Engineer: What is the starting design, and how does it sit on its target?

The target, a lipocalin-like domain-containing protein from Reichenbachiella: MKKLNSKVKYTVLGLIAILVAVSMSSCDDETELEVKLFIEGTWNATSVTGGVSDDDGDGVSGTDEDPDWSITFNDDSYTVDGDAIIEGNGSYTVDGDKITLDPENGSPTSWKVEDINADYMRASYTDEGDDGSATIEIEFDKQ

The starting design, a 64-residue minibinder: MEEYNRTKFNFEVNKDGEIKRYLAYIFRINGKYRLEIYEEDDDELDEVFEGTLVEAFVKLFRGR

In silico complex, binder last:
């Protein structure tokens, strides 16, 4: 009557391992390494989504499926080619999953890298106010 | 060429059962976002909103 059921023990251990793995996949240090590994080069914007929602979830959004601009990261600087939603040229820094763009003429913005690999990046900028939240999300393909 | 495509959004507003469509151009200049709003198929600028991203978009959302 005191033996622990082996099937129950393995099921509980399996669930704990899944929970730990999910928690670890949200680590900002791992994203920082991926950003630093892949960010250098030229990225063509392929989609820009902008939107706003209030605290009740009501809002409006739209997507530009054919943007015509690019951003190039080189060492500690970036340049922009075309009429981008990003002020450029300037310097950048990476801290965790964030890229901060600091333009020579303008003010800094901080972009969260949602996904990055050798060929693709998705990044977002969020602005929070008293009456709601606005977001710009950009997808890129690497040249 | 001097033709640059600025980031643009198509959006709809449902007003008393009538759907109105708009085109919003957005860009960032001098540390502020600027939205320039046109009715769809109209070359005449309808409205301009400036500010932080949320300030400009809230005015778009609430201003019709």

Analyst: The structures are predictions and each effect is judged from the modelled interface, with nothing measured in a lab. The binder's first strand lies along the target, with F9 against target V48 and T63. From the binder's helix, L53, V54 and F57 cover a patch including target V52, Y125, D127, A134 and I136. Binder R28 and R62 form salt bridges with target E87 and D131, respectively.

Engineer: What does F11L do in the first strand?

Analyst: It is predicted to strengthen binding and becomes the current lead. F11 packs on target V60, which leucine only grazes, but binder N10 and E12 gain backbone hydrogen bonds with target T63 and S61. The smaller side chain may let the strands pair more closely.

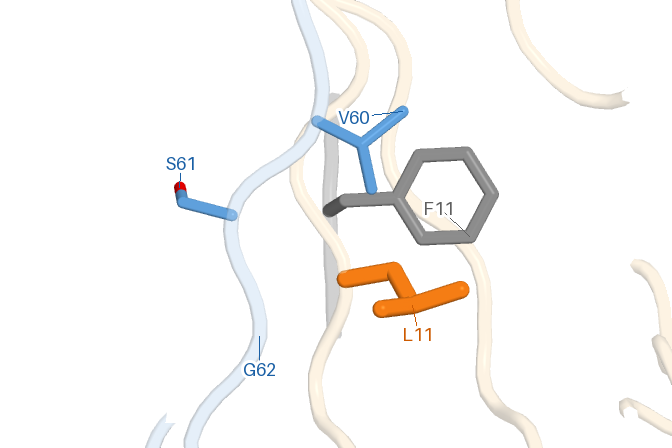
F11L beside target V60, S61 and G62, with the old side chain gray, the new one orange and target residues blue. Here and below, any dashes link polar atoms that lie close in one sampled model; only those that persist from model to model count as bonds in the text.

Engineer: What about R6N in a loop, R28L in the second strand and V58I in the helix?

Analyst: Computed binding drops sharply. Both arginines lose salt bridges, R6 with target D83 and R28 with target E87, and binder I58 loses valine's packing on target D131. Lost charge pairing is a plausible cause, though no change is isolated.

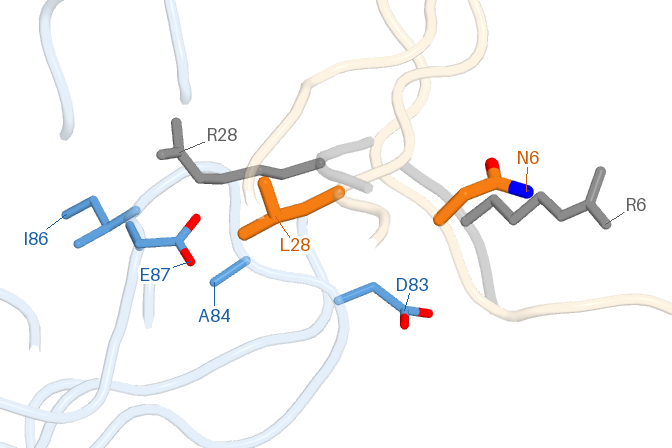
R28L and R6N near target D83 and E87, with the old binder laid onto the new pose.

Engineer: And V54P, near the start of the helix?

Analyst: It is predicted to impair binding severely, leaving no reliable pose. V54 packs on target D127, G132 and A134, and its backbone hydrogen-bonds to D127. Proline has no amide hydrogen to donate, so it probably breaks that bond.

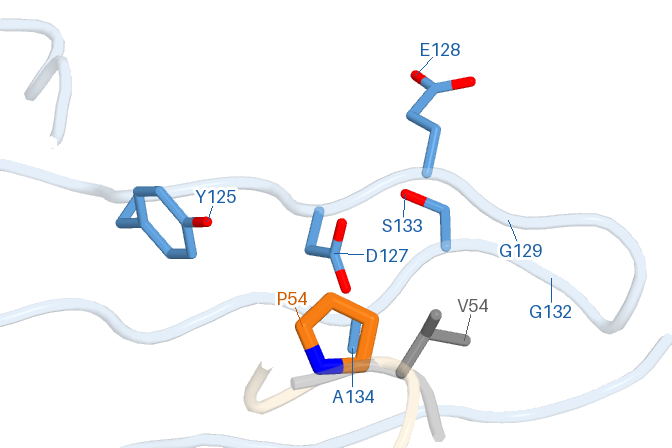
V54P laid onto the earlier pose, near target D127, G132 and A134.

Engineer: How does the loop change N30Y fare?

Analyst: Predicted binding is about the same, so the current lead stays. Either residue hydrogen-bonds to target E87 through its backbone, which suggests the side chain matters little.

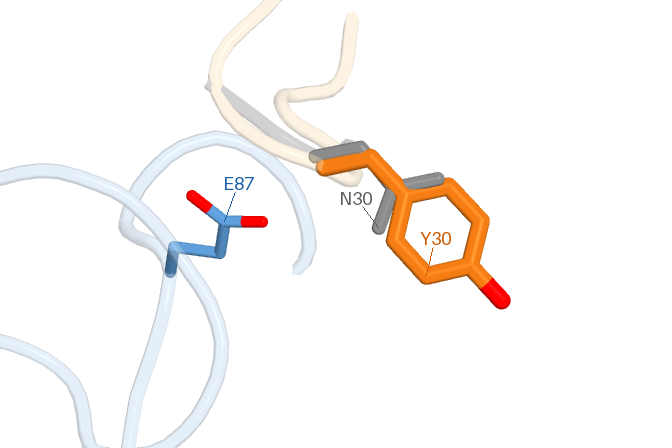
N30Y beside target E87.

Engineer: What happens with N5H, in the opening loop?

Analyst: Computed binding falls steeply. In the current lead, N5 packs on target D83 and shares a backbone hydrogen bond with it. The histidine candidate has no dependable pose. Its ring may fit poorly, but the contacts do not establish that.

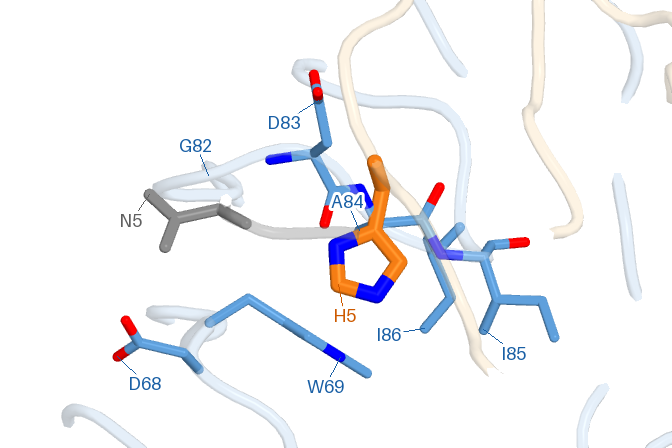
N5H laid onto the earlier pose, near target D68, W69 and D83.

Engineer: Suppose R28Y comes with two helix changes, V54K and F61L.

Analyst: That candidate is predicted to weaken binding greatly, and it cannot be placed with confidence. The original residues touch separate target areas: R28 at E87, V54 at D127, and F61 at D58 through V60. This result alone cannot apportion the loss.

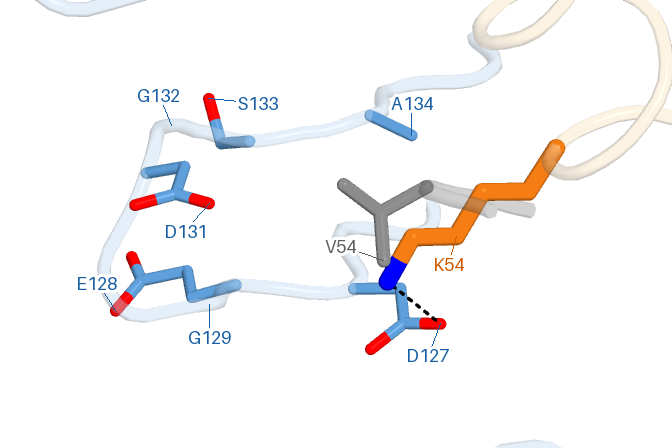
V54K near target D127, G132 and A134.

Engineer: What does F61L do alone?

Analyst: Computed binding goes up, and this becomes the current lead. Leucine keeps phenylalanine's packing on target D58, G59 and V60, while binder F57 now reaches V60 too. A smaller hydrophobic side chain may give its neighbour room to settle.

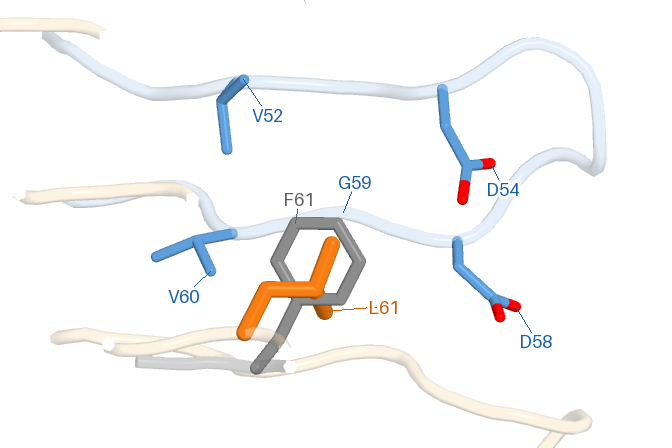
F61L against target D58, G59 and V60.

Engineer: And R28Y alone?

Analyst: It is predicted to impair binding heavily. Tyrosine still packs on target E87 but loses arginine's salt bridge, along with its contacts to target S107 and T109. Binder N30 and G31 also lose their backbone bonds to E87. Arginine's charge and reach seem to secure this whole loop, and their loss could explain the previous combination with R28Y.

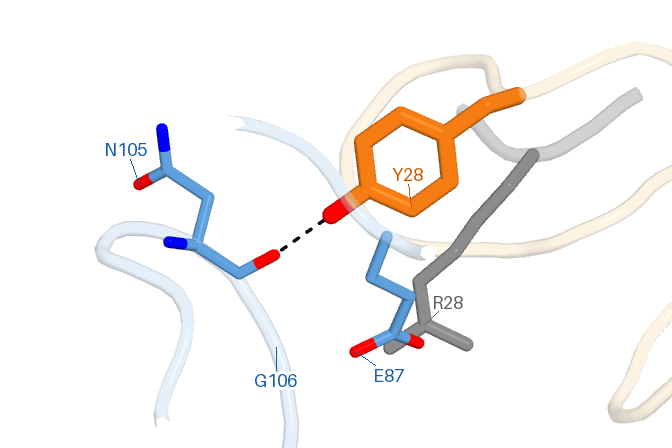
R28Y near target E87 and G106, with the old binder laid onto the new pose.

Engineer: What comes of T7S, in the opening loop?

Analyst: Computed binding goes down. Threonine packs on target V48, whereas serine, a methyl group smaller, only brushes target D64, W69 and D83. Binder F9 also loses target G62. In this setting, nothing appears to replace the lost packing.

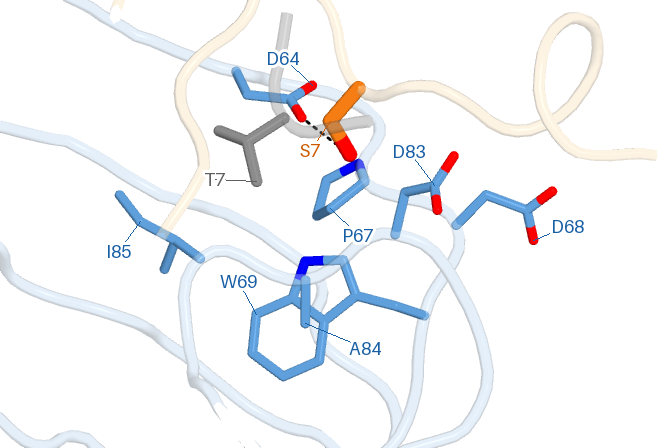
T7S near target D64, W69 and D83.

Engineer: What if T7S comes with Y33W in the third strand and V54Y in the helix?

Analyst: Together they are predicted to improve binding, and all three carry forward into the current lead. Binder W33 keeps tyrosine's packing on target Y125 and I136 and adds W111. Binder Y54 keeps the backbone bond to target D127, extends its packing to V52 and G129, and hydrogen-bonds to the D131 backbone. Binder S7 now bonds to target D64 and the D66 backbone, and binder R28 pairs backbones with target I85. The larger rings plausibly cover more surface, but no single change can take the credit.

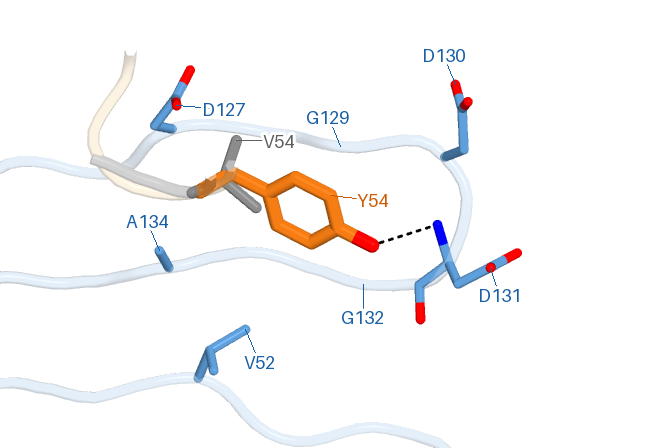
V54Y among target V52, D127, G129 and D131.

Engineer: Does Y4Q, near the N-terminus, matter?

Analyst: It leaves computed binding essentially unchanged and is not kept. Y4 has no stable contact, and glutamine only skims target D83, so the position seems peripheral.

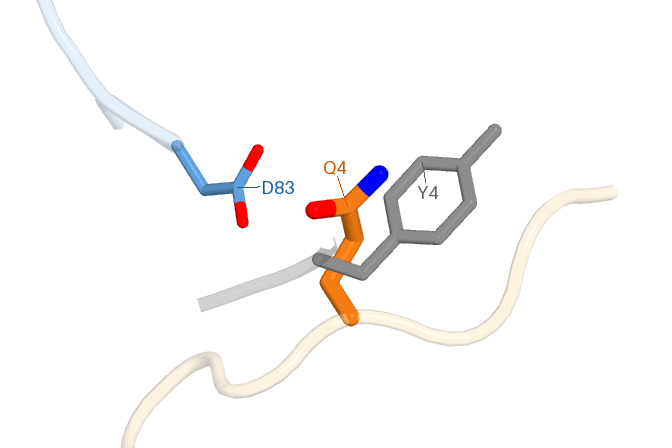
Y4Q near target D83.

Engineer: How about F57H in the helix?

Analyst: This change is predicted to weaken binding. Histidine keeps phenylalanine's contacts with target G51, V52 and V60 but loses G50. Glycines leave a flat surface that, beside the valines, probably suits a larger, nonpolar ring.

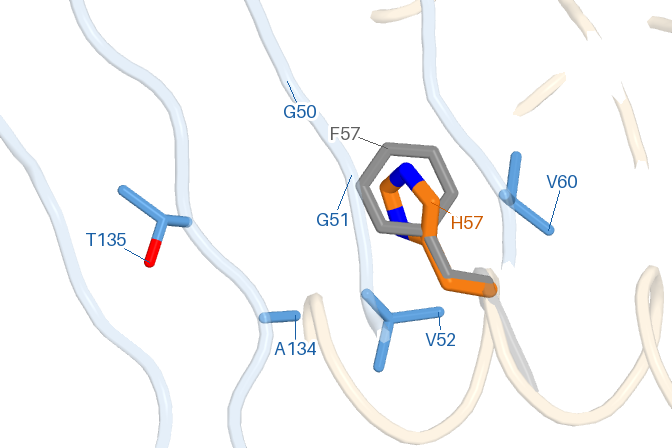
F57H over target G50, G51, V52 and V60.

Engineer: Back in the opening loop, what does N5D do?

Analyst: Predicted binding holds about level, and the current lead stays. Asparagine's backbone bond to target D83 fades to a glancing contact, so that bond seems dispensable here. Aspartate resembles asparagine in shape, which may be why it is tolerated where histidine, on an earlier lead, is not.

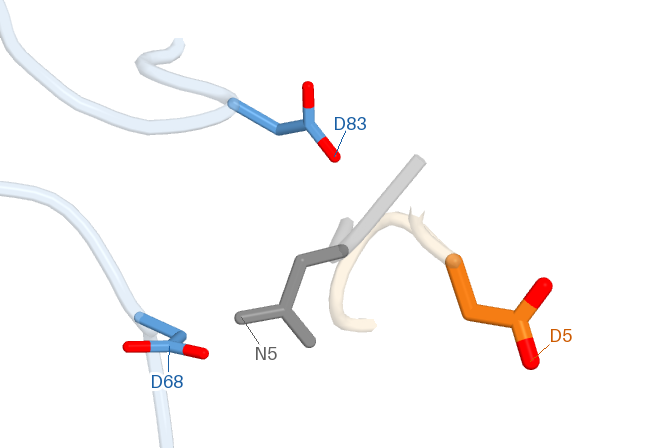
N5D near target D68 and D83.

Engineer: And N10F, in the first strand?

Analyst: There is no clear shift in computed binding, so it is not adopted. Both residues pair with target T63 through the backbone, which presumably makes the side chain secondary. Binder F9 picks up target T49 and G62 without evident benefit.

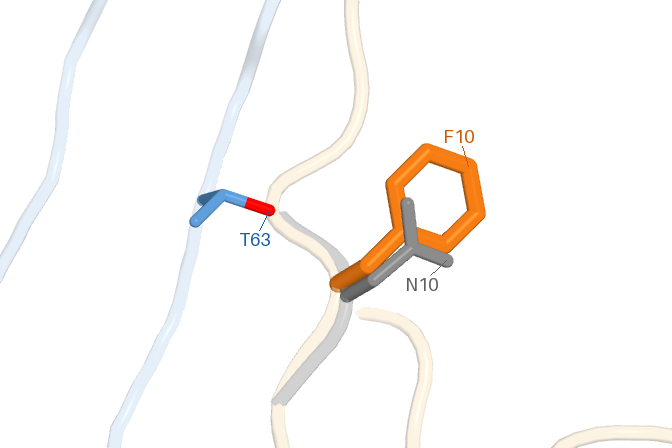
N10F beside target T63.

Engineer: What is the effect of L53K, at the start of the helix?

Analyst: It is predicted to weaken binding drastically, and no credible pose emerges. L53 packs among target Y125, D127, A134, T135 and I136. Despite the nearby aspartate, this site is largely hydrophobic, and burying a charge there is probably costly.

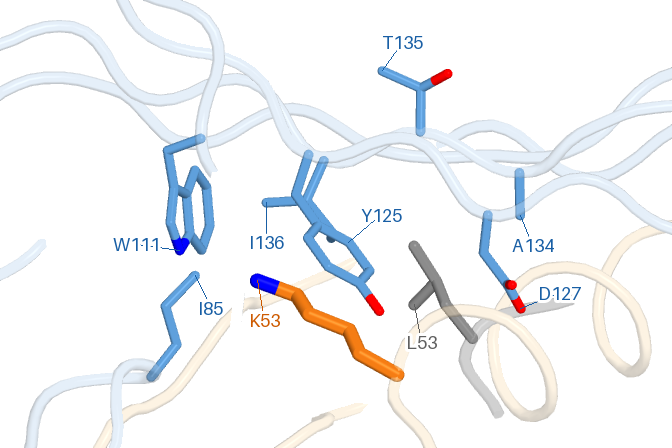
L53K laid onto the earlier pose, among target Y125, D127, A134 and I136.

Engineer: Take F9R, I26M and R28V together, across the first two strands.

Analyst: Computed binding goes down a long way. Binder R9 gains a salt bridge with target D64 but gives up phenylalanine's packing on V48 and T63, while binder M26 packs on target I136. Binder V28 loses arginine's links to target E87's charge and to S107. The binder's N10 backbone bond and R62 salt bridge also go. The loss fits the other R28 replacements, though F9R may contribute.

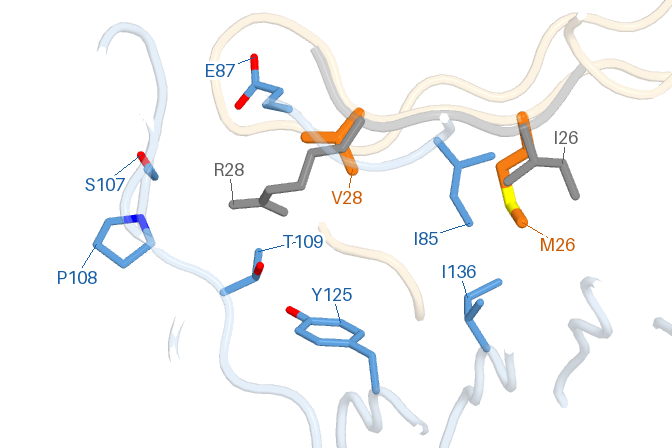
R28V and I26M near target I85, E87, S107 and I136.

Engineer: What does F57E do in the helix?

Analyst: The prediction is a large drop in binding. Glutamate hydrogen-bonds to the backbone of target V52 but loses phenylalanine's packing on G50 and V60. As with histidine, polarity seems ill suited here, and a negative charge on this acidic target probably costs more.

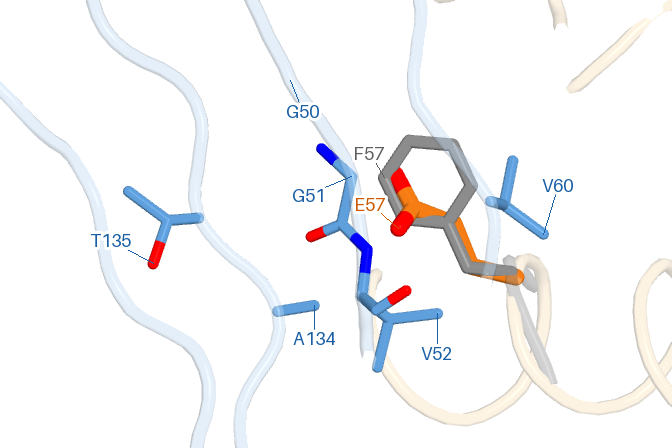
F57E near target G50, G51, V52 and V60.

Engineer: And L53V in the same helix?

Analyst: It is predicted to impair binding greatly. Valine keeps the backbone bond to target D127 and still touches Y125, A134 and I136, but no longer packs on D127 or T135. Taken with the lysine result, this suggests the site needs both hydrophobicity and leucine's reach.

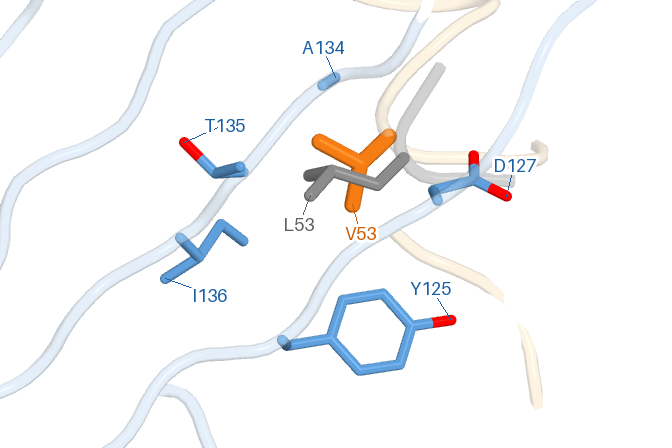
L53V among target Y125, D127, A134, T135 and I136.

Engineer: How does K8Q in the opening loop fare with I26F and R28L in the second strand?

Analyst: Computed binding declines. Binder position 8 hardly meets the target either way, and binder F26 packs on target I136, which isoleucine only grazes. Binder L28 keeps the backbone bond to target I85 but loses the E87 salt bridge and S107 hydrogen bond. Losing arginine is again the likeliest cause, though it is not isolated.

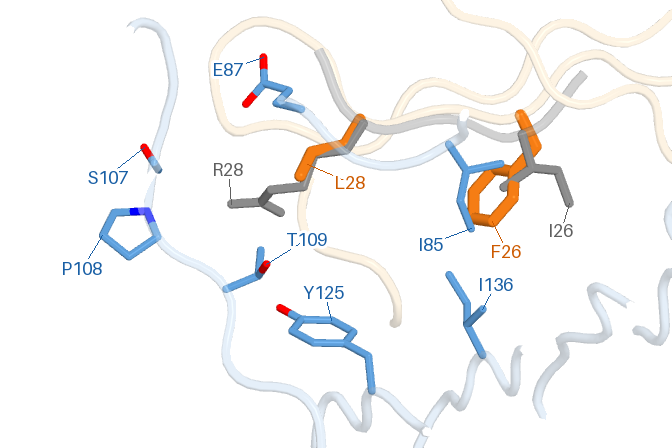
R28L and I26F near target I85, E87, S107 and I136.

Engineer: Which design comes out best overall?

Analyst: The one carrying T7S, F11L, Y33W, V54Y and F61L. Its interface is confidently modelled, and its predicted binding is far stronger than the starting design's.

Its sequence: MEEYNRSKFNLEVNKDGEIKRYLAYIFRINGKWRLEIYEEDDDELDEVFEGTLYEAFVKLLRGR

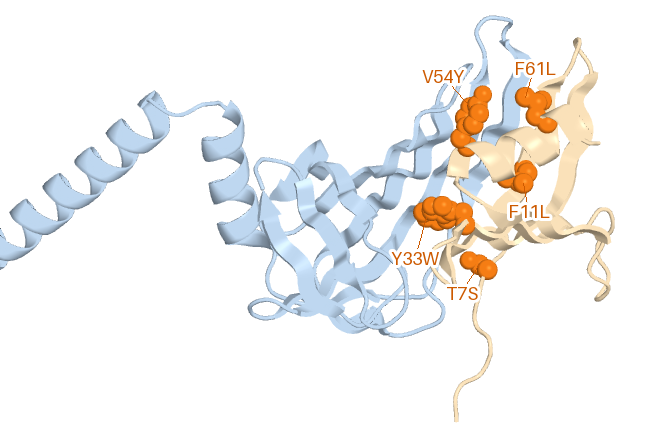
The whole final complex, with the target pale blue, the binder pale orange and side chains that differ from the start as orange spheres.

Engineer: What does this target want from a binder?

Analyst: The predictions favor a hydrophobic centre with polar anchors around it. On the binder, that means leucine at 53 against target Y125, A134 and I136, phenylalanine at 57 over target G50 through V52, and arginine at 28 to pair with target E87. Binder position 54 needs a backbone able to hydrogen-bond to target D127. Tyrosine there and tryptophan at binder 33 are favored as a set with serine at 7, which alone lowers computed binding.

They also favor leucine over phenylalanine at binder 11 and 61, near target V60, and a first strand that pairs with the target's backbone. Binder positions 4, 10 and 30 tolerate the changes tried. What the predictions disfavor in the binder is proline at 54, histidine at 5, a shorter or charged side chain at 53, polar ones at 57, and giving up the arginine at 28.